The target is a DUF4160 domain-containing protein: MPKIYEYLGILIFFYSNEHEPIHVHAKRGENEIRAEFTIVDGKIEKIILKQVKGRMPLSKSDIQNFRDFLEVYGDNIVEKWIQYFVLHKEIPFERVTKRLK

The starting binder is a nanobody, numbered sequentially along its chain: QLQLQESGPGLVKPSETLSLTCTVSGGPVQSSDFYNGWIRQPPGKGLEWIGDISHGGIILYNPSLENRVTISVDTSKNQFSLKLSSVTAADTAVYYCARFDTDSGDDDDIAVRGQGTLVTVSS

Structure prediction before any mutation:
Amino acid sequence: MPKIYEYLGILIFFYSNEHEPIHVHAKRGENEIRAEFTIVDGKIEKIILKQVKGRMPLSKSDIQNFRDFLEVYGDNIVEKWIQYFVLHKEIPFERVTKRLK
Amino acid sequence: QLQLQESGPGLVKPSETLSLTCTVSGGPVQSSDFYNGWIRQPPGKGLEWIGDISHGGIILYNPSLENRVTISVDTSKNQFSLKLSSVTAADTAVYYCARFDTDSGDDDDIAVRGQGTLVTVSS
């Protein structure tokens, strides 16, 4: 379960056995949400936030902070996904301390 | 001064797809300060948030509608759209397109709202 970012106490990570479409997960304690990326012509077309079965959702404020993070780091998340799942490289964990909104 | 205007059919048959378009004038459809989205008000009930989309294409839907709703943006036409599939009589409502302030932690913080359009689901 590679951790890729932390932002405002939200842990952002991949599950180790993920396949397309590109997903990233965000959690605080037992609360979790996932983001599903649609890629068209090498560019992010959209990102849809979805509930994770068997998990409580993030709070409204955590969801908002995660949306702000995705606005800025969406392309970086896709790059890390490719590095990990396609190129089989280790990826760094990064703590983002600057408020993005 | 930014304005929103709903358009689309006012009558939809059960099991079909409800489709509405919001035309944005007086400013660009995409703005980092706002989400664009949809709300509705069934007869005799309060407002229900349907979903919204950010300028970067990040979408959140009402969980009760998540499986039937699609929101999209067409920047070339300065419009955003709602599709709600498999409609029933329970989907009869006044539908509003709206712009939500991203600085609030609440999706009910409406900065700008259209006049609304009644959509009736009936045979």

All structures and binding outcomes here are computed predictions, not measurements.

## Asp52 to glutamine

If the starting design, the current lead, acquires glutamine in place of Asp52, which way does binding move?

Prediction: Sharply downward. Asp52, in the binder's CDR2 loop, forms a salt bridge with Arg67 on a target helix. Neutral glutamine only grazes that arginine, and binder Ile58 loses its backbone hydrogen bond to it. The CDR3 loop also lets go of target Lys101. The negative charge probably anchors the surrounding interface.

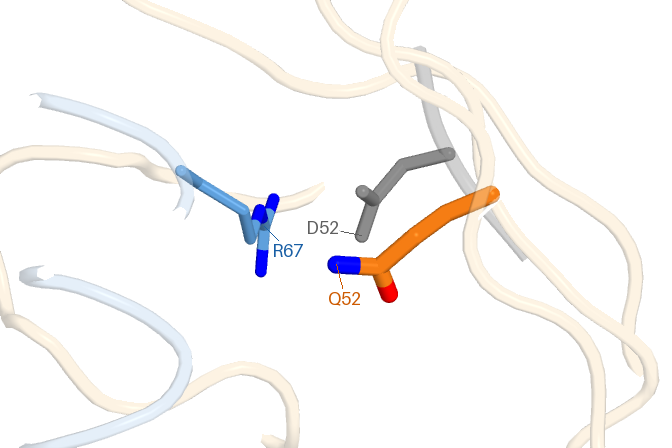
Glutamine (orange) in place of Asp52 (gray), with target Arg67 (blue). Each close-up shows one of several predicted models, with close polar atoms joined by dashes; the text counts only contacts that most of the models share.

## Ile59 to tryptophan

Does tryptophan in place of Ile59 weaken or strengthen the binder's grip?

Prediction: It weakens it greatly. Either CDR2 residue rests against target Lys46 and Ile48 and pairs its backbone with target Ile47 and Leu49. However, binder Gly57 loses its backbone hydrogen bond to Ile47, suggesting that the bulky ring disturbs pairing along this target strand.

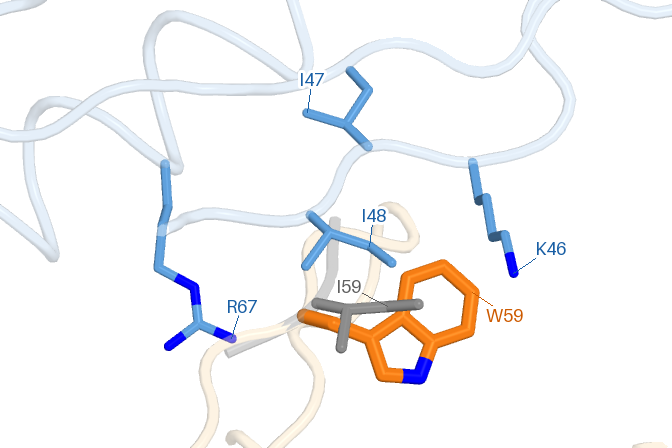
Tryptophan in place of Ile59, with target Lys46, Ile47, Ile48 and Arg67.

## Ser32 to tyrosine

With tyrosine in place of Ser32, does the binder become less sticky?

Prediction: Yes, less sticky. Neither residue at this CDR1 position holds a steady contact with the target. Binder Thr102 and Asp103 lose their links to target Lys101, so the cost may be indirect.

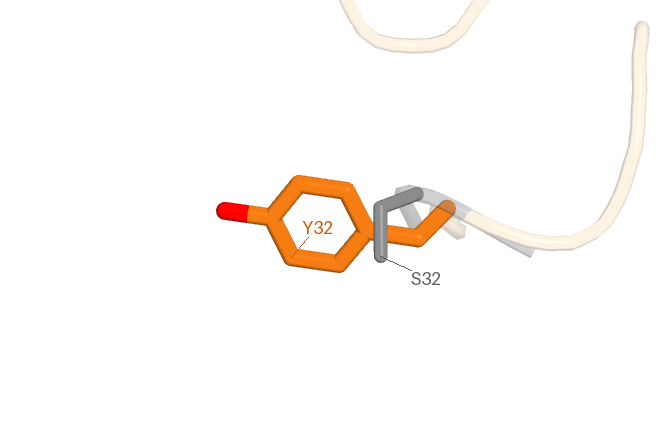
Tyrosine in place of Ser32, with no target residue near enough to show.

## Ile53 to leucine

A quick check on leucine in place of Ile53: gain, loss or wash?

Prediction: A large loss. Both isomers merely brush target Arg67 from CDR2, so the contacts do not explain the result.

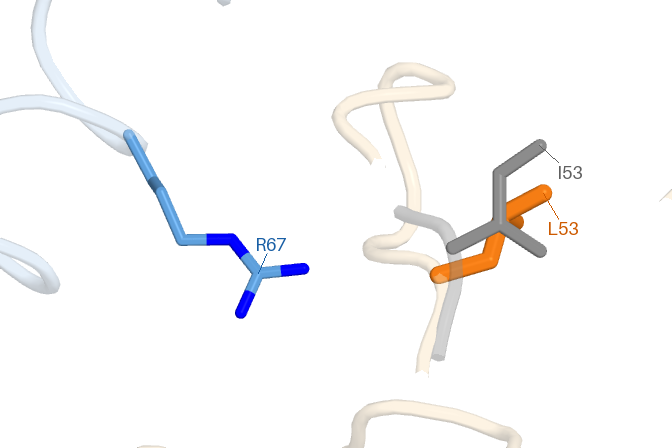
Leucine in place of Ile53, with target Arg67.

## His55 to isoleucine

Is isoleucine in place of His55 helpful, harmful or neutral?

Prediction: Harmful. Both residues make only glancing contact with target Glu71, which leaves the cause unclear. A purely hydrophobic side chain in this part of CDR2 may be a poor neighbor for the carboxylate.

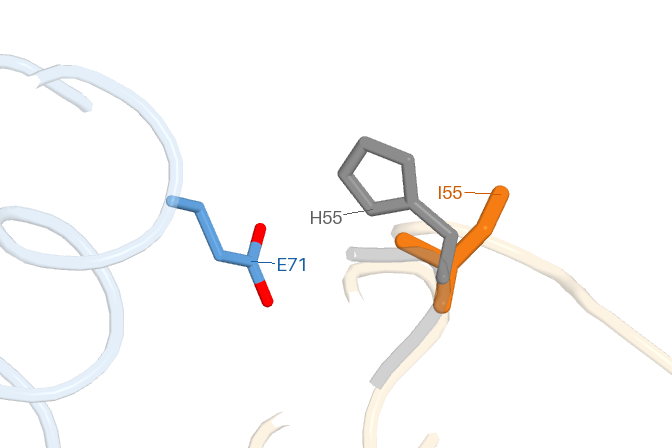
Isoleucine in place of His55, with target Glu71.

## Tyr35 to serine

Suppose the current lead takes serine in place of Tyr35: where does binding go?

Prediction: Downward, most likely. Tyr35, in CDR1, hydrogen-bonds to target Gln64 and lies against both it and Arg67. Serine keeps only a faint touch on Arg67 and seems too short to cover this helix surface.

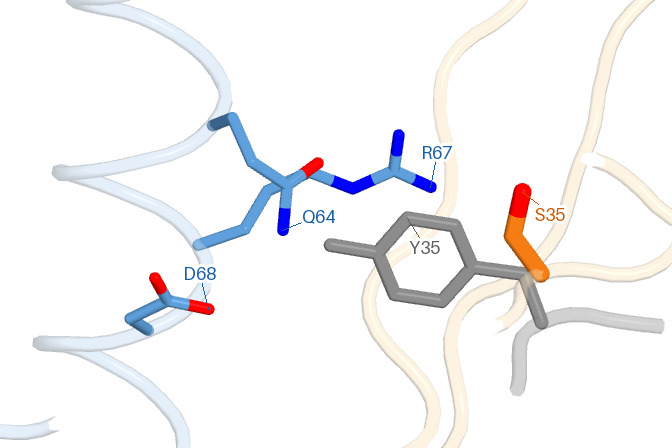
Serine in place of Tyr35, with target Gln64, Arg67 and Asp68.

## Leu60 to phenylalanine

Does phenylalanine in place of Leu60 loosen or tighten the grip?

Prediction: It loosens it. Leu60, in CDR2, sits against target Leu49, and the ring additionally reaches target Ile33 and Ile63. Meanwhile, binder Asp103 loses its salt bridge to target Lys101. Accommodating the ring may cost more than the wider contact repays.

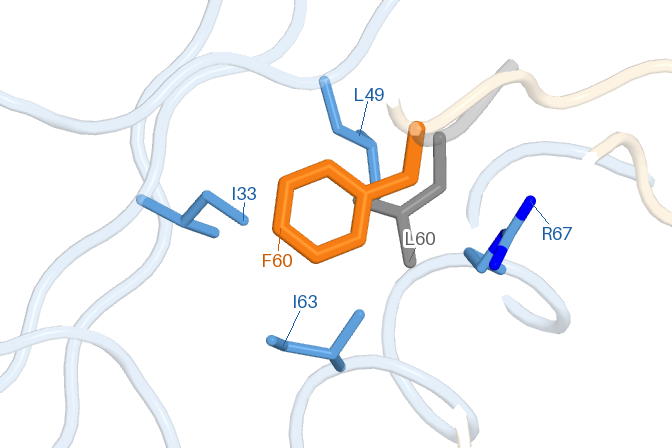
Phenylalanine in place of Leu60, with target Ile33, Leu49, Ile63 and Arg67.

## Tyr35 to lysine

Is the variant with lysine in place of Tyr35 less sticky toward the target?

Prediction: No, about equally sticky. Lysine gives up tyrosine's contacts and brings a like charge near target Arg67. Binder Ser54 also loses its hydrogen bond to target Glu71, and CDR3 its links to target Lys101. These losses leave the even result unexplained, though a long side chain may fill space that serine cannot. The starting design remains the current lead.

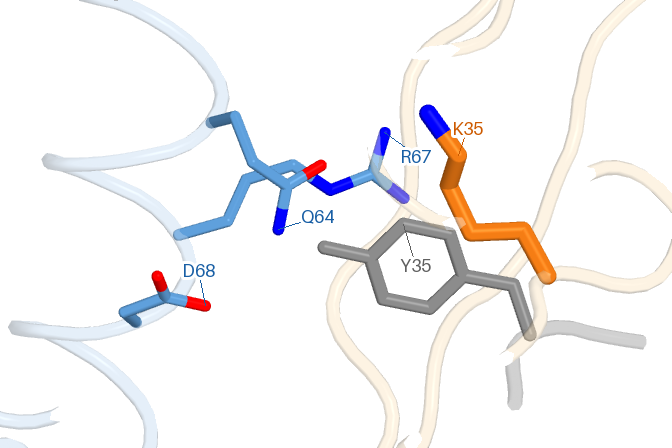
Lysine in place of Tyr35, with target Gln64, Arg67 and Asp68.

## Gly57 to asparagine

Asparagine in place of Gly57: gain, loss or wash?

Prediction: A large gain. Glycine at this CDR2 position offers only a backbone hydrogen bond to target Ile47. Asparagine keeps it, leans on target Lys46 and hydrogen-bonds to the backbone of target Glu45, probably securing more of the strand. Elsewhere, binder His55 replaces Ser54 as the hydrogen-bond partner of target Glu71, and binder Asp103 loses its salt bridge to target Lys101. This variant becomes the current lead.

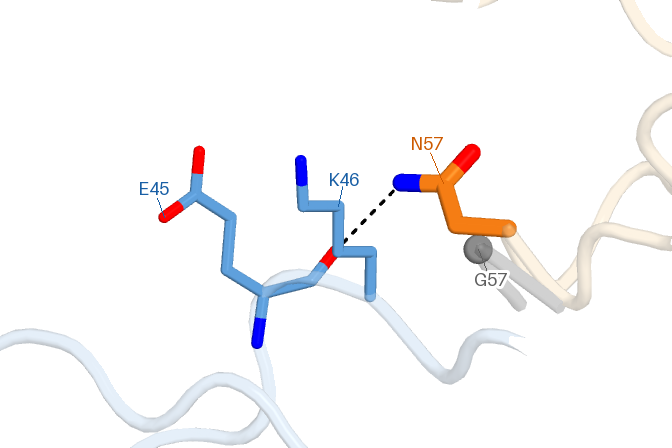
Asparagine in place of Gly57, with target Glu45 and Lys46.

## Asp52 to glutamine, alongside Asn57

If the current lead, now carrying Asn57, acquires glutamine in place of Asp52, which way does binding move?

Prediction: Downward. The salt bridge to target Arg67 disappears, along with backbone hydrogen bonds to it from binder positions 52 and 58. Binder Tyr35 gains hydrogen bonds to target Gln64 and Arg67, while binder His55 and Thr102 lose theirs to Glu71 and Gln64, respectively. The new bonds apparently cannot make up for the charge pair.

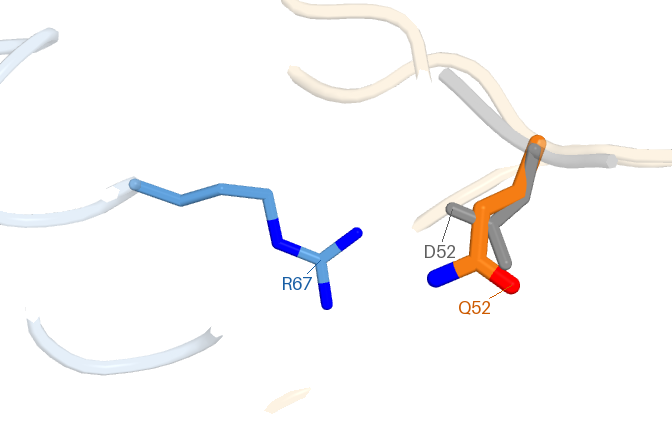
Glutamine in place of Asp52, with target Arg67.

## Ile59 to proline

Does proline in place of Ile59 weaken or strengthen the hold on the target?

Prediction: It weakens it severely. The binder cannot be placed reliably on the target, so its new contacts are unknown. Proline lacks an amide hydrogen and constrains the chain, which plausibly breaks the backbone pairing isoleucine makes with target Ile47 and Leu49.

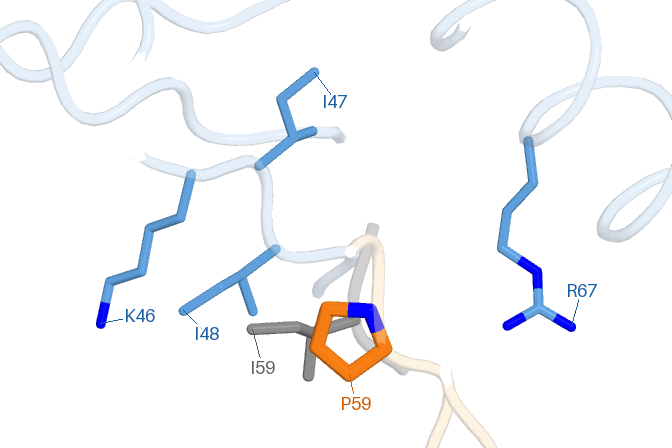
Proline in place of Ile59, with target Lys46, Ile47, Ile48 and Arg67.

## Asn57 to glutamate

With glutamate in place of Asn57, does the binder lose stickiness?

Prediction: Yes, a great deal. Contacts with target Lys46 and Ile47 survive, but the hydrogen bond to the backbone of target Glu45 goes. Glutamate's side chain cannot donate such a bond, and its charge may also be unwelcome near Glu45.

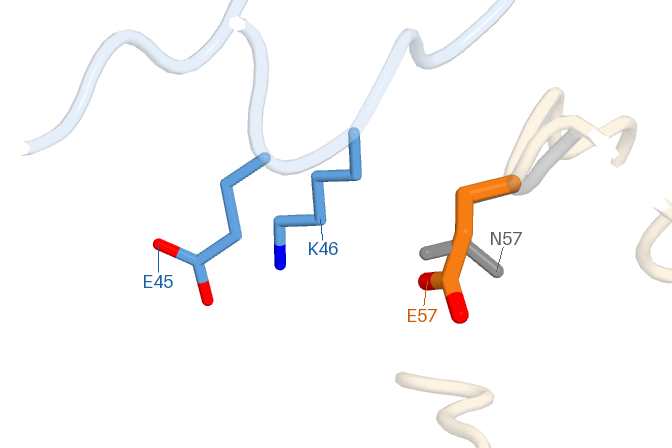
Glutamate in place of Asn57, with target Glu45 and Lys46.

## His55 to lysine

Is lysine in place of His55 a gain, a loss or a wash?

Prediction: A gain. Lysine stays against target Glu71, though without histidine's hydrogen bond. Binder Ser32 now hydrogen-bonds to Glu71, and binder Ser54 to target Arg67. These bonds and a positive charge near the glutamate may account for the improvement, although no salt bridge appears. This variant, which keeps Asn57, becomes the current lead.

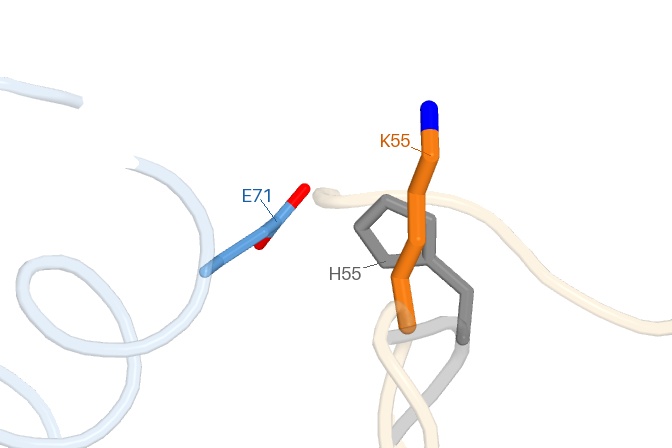
Lysine in place of His55, with target Glu71.

## Asp33 to lysine

How does lysine in place of Asp33 rate: helpful, harmful or neutral?

Prediction: Neutral. Neither residue at this CDR1 position engages the target steadily, which probably explains why reversing the charge matters so little. The current lead keeps Asp33.

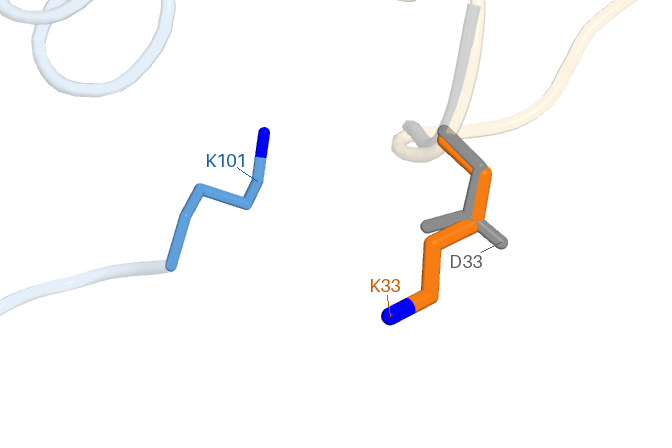
Lysine in place of Asp33, with target Lys101.

## Asp103 to threonine

If the current lead receives threonine in place of Asp103, where does binding move?

Prediction: Probably nowhere. In the current lead, this CDR3 aspartate only skims target Lys101, and threonine makes no lasting contact. With the salt bridge already gone, there seems little to lose. The substitution is not carried forward.

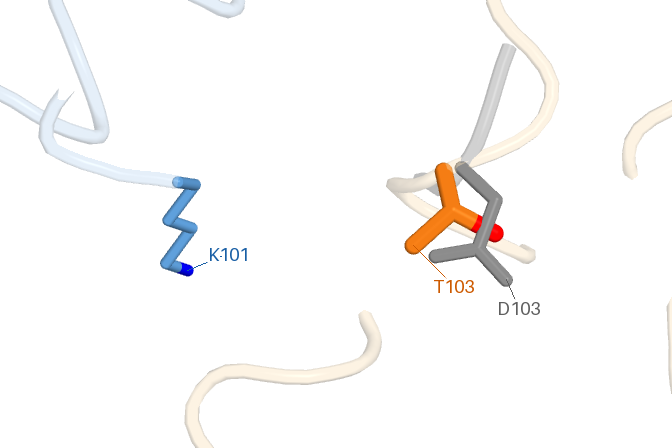
Threonine in place of Asp103, with target Lys101.

## Leu60 to isoleucine

Does isoleucine in place of Leu60 weaken or strengthen the grip?

Prediction: Neither; it is essentially unchanged. Isoleucine keeps the contact with target Leu49 and adds one with Arg67, while binder Ser32 gains a backbone hydrogen bond to target Lys101. A leucine-sized side chain appears to fit better than phenylalanine does. Leu60 stays.

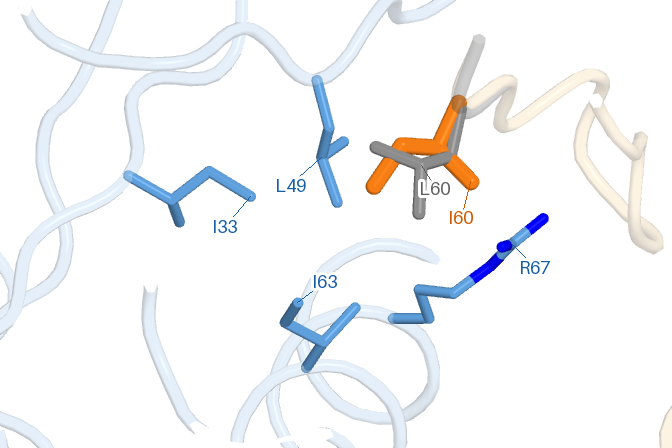
Isoleucine in place of Leu60, with target Ile33, Leu49, Ile63 and Arg67.

## Asn57 to valine

Does valine in place of Asn57 make the binder less sticky?

Prediction: Yes, far less. Valine still meets target Lys46 and pairs with Ile47, but its side chain cannot hydrogen-bond to the Glu45 backbone. Binder Tyr35 also slips off target Gln64, while binder Ser32 gains a backbone bond to target Lys101. As with glutamate, the missing amide is the likely cause.

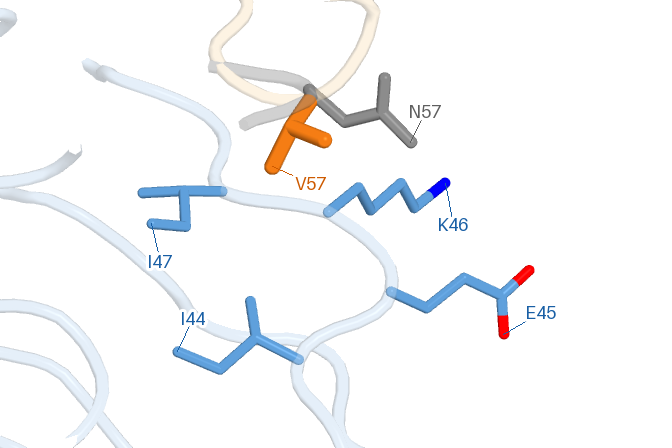
Valine in place of Asn57, with target Ile44, Glu45, Lys46 and Ile47.

## What the target wants

The best design carries asparagine in place of Gly57 and lysine in place of His55. Its modelled interface is confident, and it is predicted to bind far better than the start.

Its sequence is: QLQLQESGPGLVKPSETLSLTCTVSGGPVQSSDFYNGWIRQPPGKGLEWIGDISKGNIILYNPSLENRVTISVDTSKNQFSLKLSSVTAADTAVYYCARFDTDSGDDDDIAVRGQGTLVTVSS

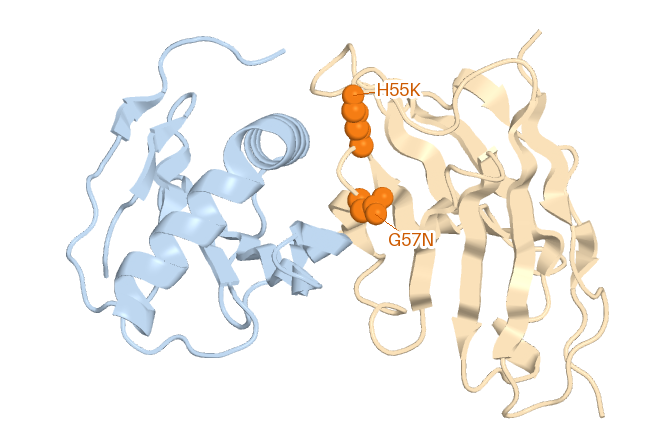
The final complex, with the target pale blue, the binder pale orange and the substituted Lys55 and Asn57 side chains as orange spheres.

The predictions favor a binder whose CDR2 pairs with the target strand from Glu45 to Leu49 while holding the helix bearing Arg67 and Glu71. Along the strand, they favor asparagine's hydrogen-bonding amide at binder position 57, isoleucine at 59 and a medium aliphatic side chain at 60. Binder Ile58, never varied, spans strand and helix. Against the helix, they favor a negative charge at binder position 52, lysine at 55 and a long side chain at 35.

They disfavor neutral glutamine at binder position 52, glutamate or valine at 57, proline or tryptophan at 59, phenylalanine at 60, isoleucine at 55 and serine at 35. Binder positions 33 and 103 tolerate the substitutions tried, but sparse contact does not guarantee freedom: tyrosine at 32 and especially leucine at 53 lower predicted binding.